# Substitutions in a minibinder against a YokE-like PH domain

The target is a YokE-like PH domain-containing protein from Spirochaetota, possibly represented here by a single domain.

Target sequence: MMVGIARGDKVAESRQGVREIKQRMQELYVYDLYGFRTETKALASVLYPYETINCFATGIHKGKRRMLVVTYYRIIIISTAFGSPADIVSINREKIQNPTYTKRFFTSSISFEADGTKYEFAMVSRRVLEMFIWALEQTLPIRN

Starting binder sequence: MTIEELFENFKKKAKNASDDELVKAYAEFFDAINDLEGKVTVKKFDKYADLVNEVFDEIKYGR

The two are predicted to dock like this:
Amino acid sequence: MMVGIARGDKVAESRQGVREIKQRMQELYVYDLYGFRTETKALASVLYPYETINCFATGIHKGKRRMLVVTYYRIIIISTAFGSPADIVSINREKIQNPTYTKRFFTSSISFEADGTKYEFAMVSRRVLEMFIWALEQTLPIRN
Amino acid sequence: MTIEELFENFKKKAKNASDDELVKAYAEFFDAINDLEGKVTVKKFDKYADLVNEVFDEIKYGR
Repeated sequence: MMVGIARGDKVAESRQGVREIKQRMQELYVYDLYGFRTETKALASVLYPYETINCFATGIHKGKRRMLVVTYYRIIIISTAFGSPADIVSINREKIQNPTYTKRFFTSSISFEADGTKYEFAMVSRRVLEMFIWALEQTLPIRN
Repeated sequence: MTIEELFENFKKKAKNASDDELVKAYAEFFDAINDLEGKVTVKKFDKYADLVNEVFDEIKYGR
């Protein structure tokens, strides 16, 4: 599906690429995800055109280092491994229940439930926690 | 223990680590850094967090 807007934009119908994602990282003051280059490529493969990202976070979930991305309507959880397809989970924000957070000086943890599954992330940067909370509180898009 | 020493310890544990050992070393670094409250600036923490993530990536994908 292609969604194009703006006068003079002859290639606006493509998906968001890695460059656009890195630009969004800078806009959100996220400067330290260079160690997630493969996850960033995987993210580019699943983002819709004009899907606004409101938070980038990282943490440990089920024994893996994962990237967490909150867009205006979903959470995307990504891990990659050499020689394997990317592990990508997409969870609509409307399904998020019972978010719980803990804080230490530099790090935090995040827990929530969705569709009967409990998600627990450790070692999330404390600095990003407020952005994650803000992103989860944004108005959900209209479904009907 | 300094953030430099924590980082060197991480690199030692990560060398030749299995996937599980690598994640454990990663978690140990970020757990231990919280004990350096008041001794490490946020800017310095961000620098070493980025370095740890890059080393992680190099070991996992660059071998």

All structures and binding effects described here are computational predictions, and none comes from experimental measurement.

## Step 1: Phe56Tyr

Phe56Tyr, in the binder's third helix, is predicted to bind worse than the starting design, which serves as the template. Phenylalanine lies against target Arg65, and tyrosine does the same. The added hydroxyl gains no hydrogen bond to the target and may be costly to shield from water, but the contacts do not establish a cause.

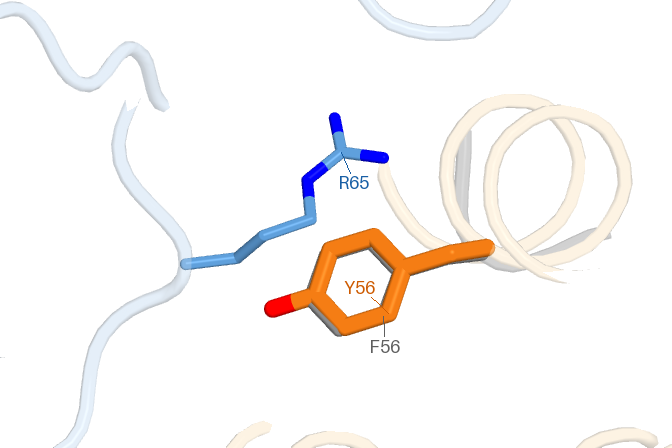
Phe56Tyr beside target Arg65, with the old side chain in gray, the new one in orange and the target's residues in blue. In every panel, a dashed line is a polar contact in that particular model; the discussion ignores those that don't recur across predictions.

## Step 2: Glu37Arg

Glu37Arg is expected to reduce affinity sharply. In the template, Glu37 occupies the loop between the binder's second and third helices and rests against target Phe105. The variant cannot be placed reliably on the target, so its contacts are unknown. Reversing the charge near a target loop that carries Arg104 is a plausible cause.

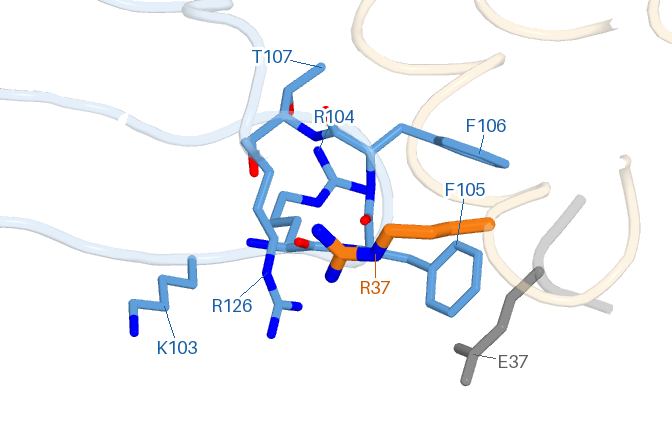
Glu37Arg, with the variant laid onto the template's pose, near target Arg104, Phe105 and Phe106.

## Step 3: Asp31Ser

The second-helix substitution Asp31Ser underperforms in silico. Aspartate forms a salt bridge with target Arg104, whereas the short, neutral serine only grazes Arg104 and Met123. Farther away, binder Tyr61 gains contacts with target Arg37 and Thr38, while binder Asn53 and Glu54 lose some of theirs. The missing charge pair is the most direct explanation.

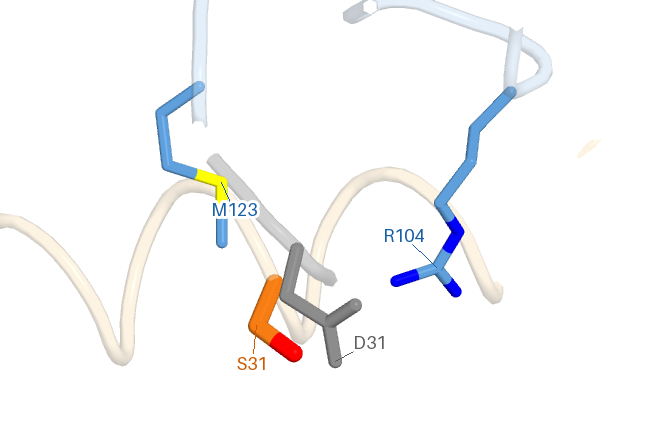
Asp31Ser with target Arg104 and Met123.

## Step 4: Asn34Asp

Asn34Asp leaves predicted binding about the same, and the template is unchanged. From the second helix, Asn34 lies against target Arg104 and hydrogen-bonds to the backbone of Phe105, Phe106 and Thr107, as well as to the Thr107 side chain. Aspartate, nearly identical in shape, preserves these bonds and adds a salt bridge to Arg104, although binder Ile33 loses contact with target Phe106. The cost of desolvating a charge may cancel the value of the new pair.

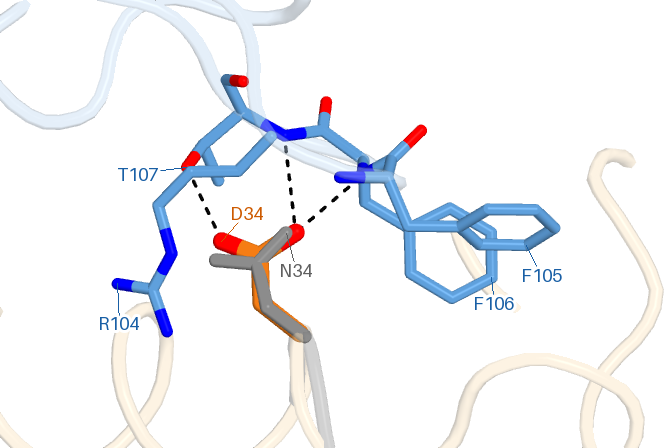
Asn34Asp against the target loop from Arg104 to Thr107.

## Step 5: Phe45Asn

With Phe45Asn, the binder is far less likely to bind, by the model. Phe45 projects from the third helix onto target Phe106, pairing aromatic surfaces that both benefit from leaving water. No dependable arrangement of the complex emerges for the variant. A small polar amide probably cannot replace the ring's hydrophobic contact.

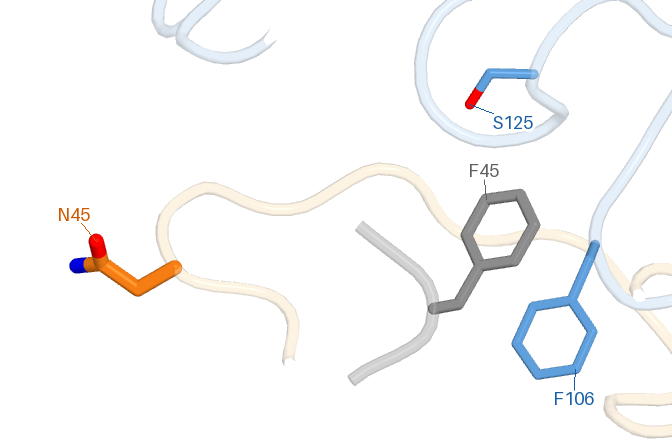
Phe45Asn, with the variant laid onto the template's pose, near target Phe106 and Ser125.

## Step 6: Asp57Tyr

Asp57Tyr brings a large predicted loss. Asp57, in the third helix, sits against target Gly35 and forms a salt bridge with target Arg37, despite the like charge of target Glu39 nearby. The tyrosine variant's position on the target is too uncertain for its contacts to be read. Removing the negative charge and adding a bulky ring may both contribute.

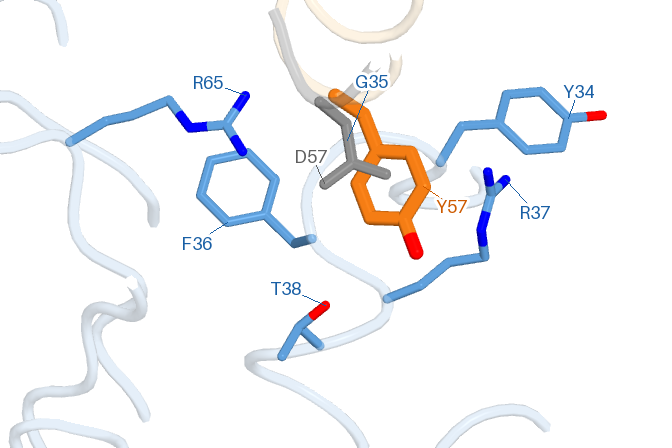
Asp57Tyr near target Tyr34, Gly35, Arg37 and Arg65.

## Step 7: Asn34Lys

Asn34Lys is predicted to bind much worse. Lysine keeps none of the asparagine's hydrogen bonds to the target loop and brings a positive charge close to target Arg104. The binder's Asp31 also loses its salt bridge, and its Val23 leaves target Ile60 and Gly63, although its Ala27 now meets target Met123. Since aspartate is tolerated here, the loop appears to need a short hydrogen-bond acceptor, and lysine is a long donor.

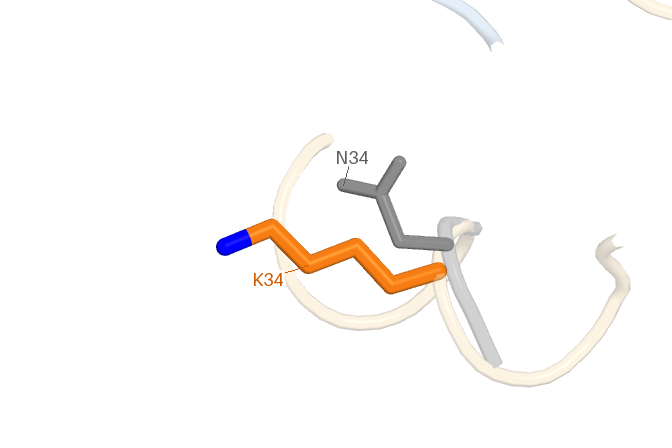
Asn34Lys, with the old binder laid onto the new pose and no target residue close enough to be drawn.

## Step 8: Ile33Ala

Ile33Ala outperforms the template in silico. Isoleucine, in the second helix, presses against target Phe106, which alanine scarcely reaches. Reduced contact does not itself explain a gain. Alanine favors a helix more than the β-branched isoleucine does, and it may also leave Phe106 more room to settle. This variant becomes the template.

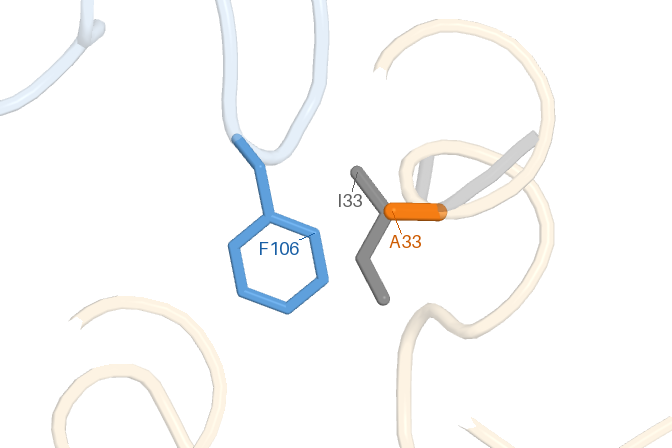
Ile33Ala beside target Phe106.

## Step 9: Asn34Asp

On the Ala33 template, Asn34Asp gives neither a clear predicted gain nor a loss. Aspartate again keeps the hydrogen bonds to the target's Phe105–Thr107 backbone and Thr107 side chain, and it adds a salt bridge to Arg104 and contact with Phe106. The shared hydrogen bonding seems to matter more than the charge. Asn34 stays.

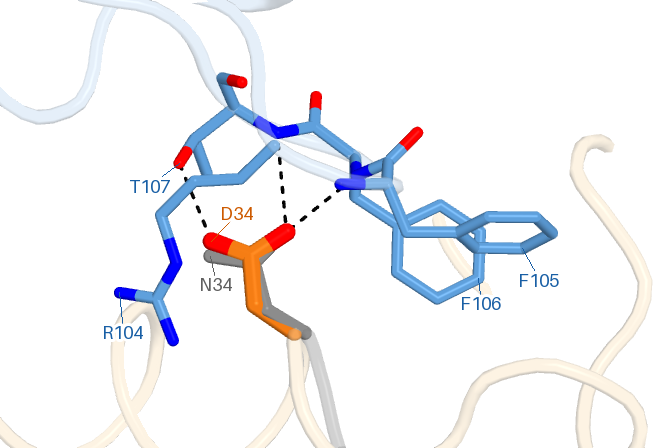
Asn34Asp with target Arg104, Phe105, Phe106 and Thr107.

## Step 10: Phe56Tyr

Phe56Tyr is expected to reduce affinity on this template too. The ring remains against target Arg65, but binder Asn53 loses its contact with target Phe36 and its backbone hydrogen bond with Arg65, and binder Asp57 parts from target Arg37. A new hydrogen bond from binder Tyr61 to target Glu39 apparently does not compensate. These changes were not seen in step 1, so they cannot be the whole explanation.

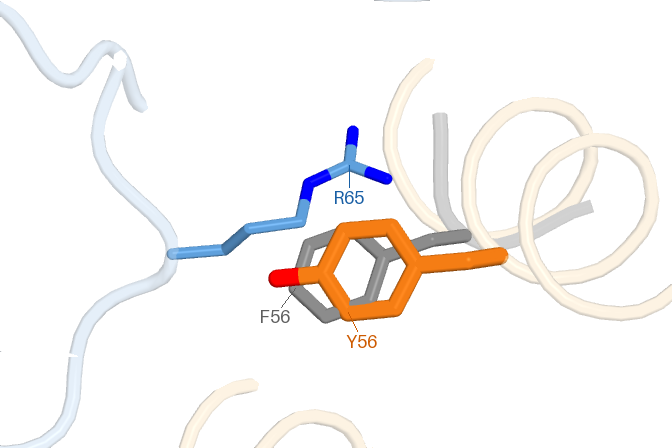
Phe56Tyr against target Arg65.

## Step 11: Ala27Pro

Ala27Pro underperforms by a wide margin in silico. Alanine lightly brushes target Ile60 and Met123, and proline makes fuller contact with Met123. However, proline lacks the backbone NH needed within a helix and probably distorts the second helix. Consistent with this, binder Val23 leaves target Ile60 and binder Asn34 no longer rests on target Thr107. New contacts elsewhere, with target Tyr34 and Phe82, do not rescue the design.

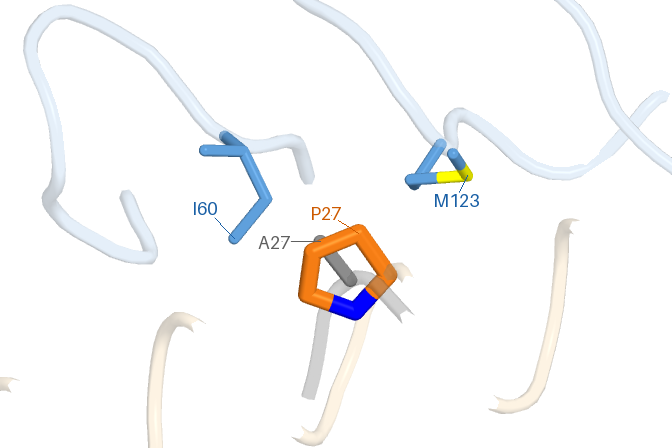
Ala27Pro with target Ile60 and Met123.

## Step 12: Asp31Phe

A large predicted loss follows Asp31Phe. In this template, Asp31 pairs with target Arg104 and touches Met123. Phenylalanine lies against target Thr107 and Met123 but cannot form the salt bridge, and the binder shifts on the target. Binder Phe30 loses Thr107 and binder Asn34 loses Arg104, while new contacts include a salt bridge from binder Asp46 to target Arg126. The shift may compound the cost of losing the charge.

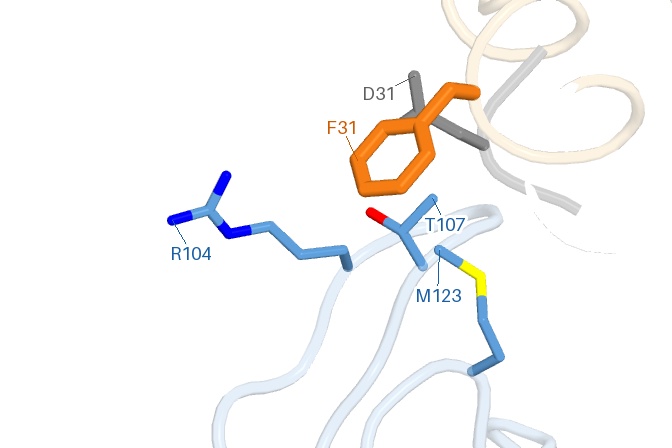
Asp31Phe among target Arg104, Thr107 and Met123.

## Step 13: Asp57Arg

The Asp57Arg variant is less likely to bind, by the model. Here Asp57 forms salt bridges with both target Arg37 and Arg65. Arginine keeps the contact with target Gly35 and finds a new partner in target Asp32, but it sacrifices the original bridges and places a like charge near Arg37. Binder Asn53 and Tyr61 also lose contacts. Together with the tyrosine result, this suggests that the site favors a compact acidic residue.

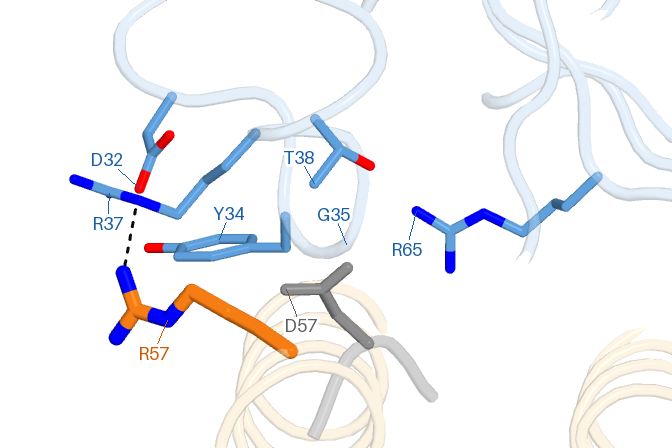
Asp57Arg near target Asp32, Gly35, Arg37 and Arg65.

## Step 14: Asp31Tyr

Asp31Tyr is predicted to bind worse. Tyrosine retains the contact with target Met123 but gives up the bridge to Arg104, and binder Asn34 no longer lies against target Thr107. Serine, phenylalanine and tyrosine all remove the same charge and all fall behind, which points to the salt bridge as the valuable feature. The contacts leave unclear why tyrosine is less disruptive than phenylalanine.

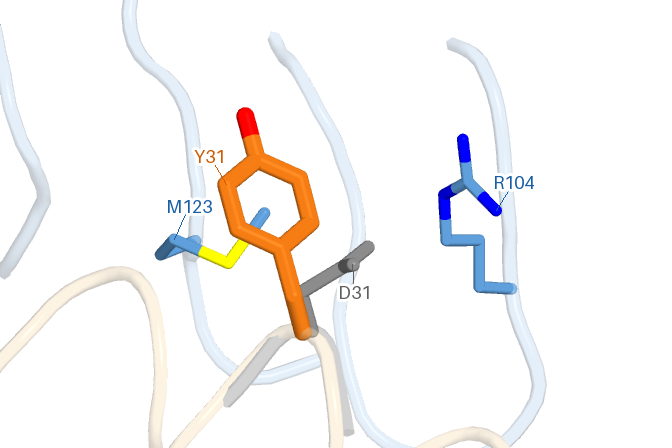
Asp31Tyr beside target Arg104 and Met123.

## Step 15: Gly38Ala

Gly38Ala is expected to enhance affinity, and it is carried forward with Ala33 as the new template. This residue, in the loop after the second helix, makes only marginal contact with target Phe105 in either form. Binder Asn34 and Tyr61 even lose hydrogen bonds to the backbone of target Phe105 and Ala81, respectively. The contacts therefore do not account for the gain, though alanine may help by restricting the loop's flexibility.

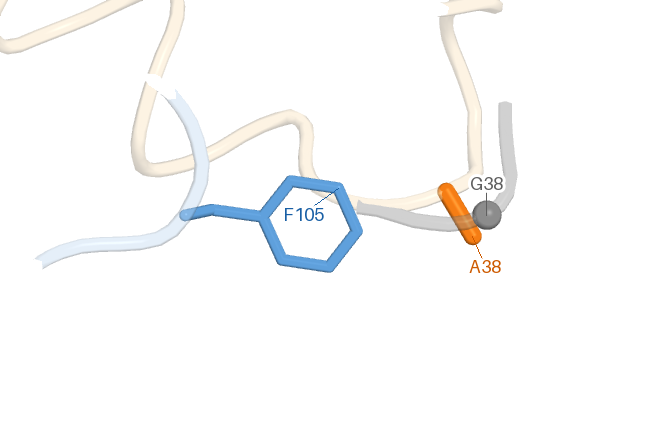
Gly38Ala near target Phe105.

## Step 16: Tyr26Gly

With Tyr26Gly, the design is predicted to bind far worse. Tyr26 reaches from the second helix to target Ile60 and Arg65, offering a broad ring to both side chains. Glycine has no lasting contact with the target, and the only addition is a hydrogen bond from binder Lys60 to the backbone of target Gly35. The substitution probably leaves a gap in the interface and may also weaken the helix.

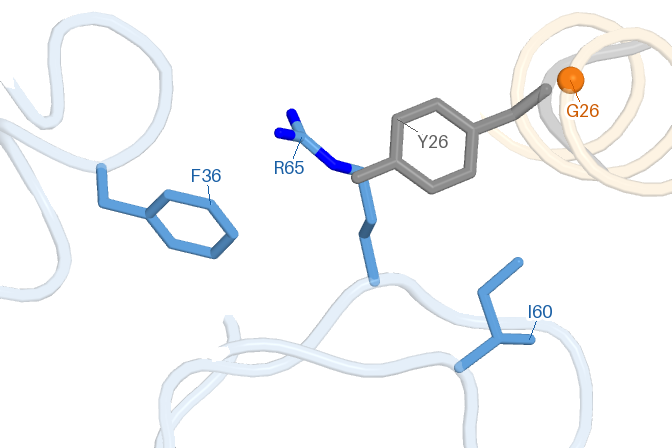
Tyr26Gly with target Phe36, Ile60 and Arg65.

## Step 17: Asn34Asp

With Ala33 and Ala38 in place, Asn34Asp performs on a par with the template in silico. Both side chains hydrogen-bond to the backbone of target Phe106 and Thr107 and to the Thr107 side chain. Aspartate's additional salt bridge to target Arg104 once more brings no clear predicted benefit, so asparagine is retained.

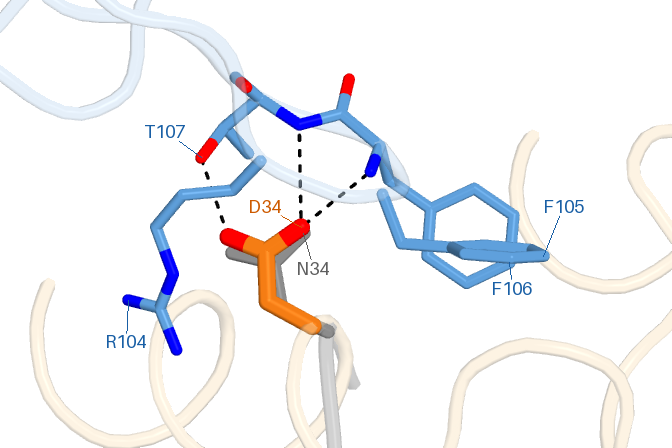
Asn34Asp alongside target Arg104, Phe105, Phe106 and Thr107.

## The resulting design

The best design combines Ile33Ala and Gly38Ala. It is predicted to bind far better than the starting design, and its interface is modelled with confidence.

Final binder sequence: MTIEELFENFKKKAKNASDDELVKAYAEFFDAANDLEAKVTVKKFDKYADLVNEVFDEIKYGR

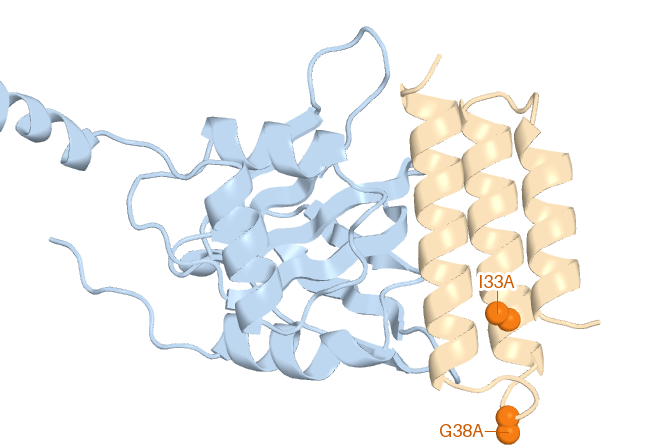
The whole final complex, with the target in pale blue, the binder in pale orange and the side chains changed by Ile33Ala and Gly38Ala as orange spheres.

## What the target wants from a binder

At the target's Arg104–Thr107 loop, the predictions favor a short hydrogen-bond acceptor at binder position 34, either asparagine or aspartate, and an aspartate at 31 to pair with Arg104. They also favor keeping binder Glu37 against target Phe105 and binder Phe45 against target Phe106. Alanine is preferred to the original residue at binder positions 33 and 38, although neither makes much contact.

Around target Arg65, the predictions favor aromatic rings, with tyrosine at binder position 26 and phenylalanine over tyrosine at 56, together with an aspartate at 57. Binder Val23, Phe30, Asp35, Asp46 and Asn53 also contribute to the modelled interface, but no step tests them directly.

The changes to avoid, by the model, are a positive charge at binder position 34, 37 or 57, loss of the acid at 31 or 57, loss of the ring at 26 or 45, and proline within the second helix. An added contact or salt bridge does not by itself bring a predicted gain.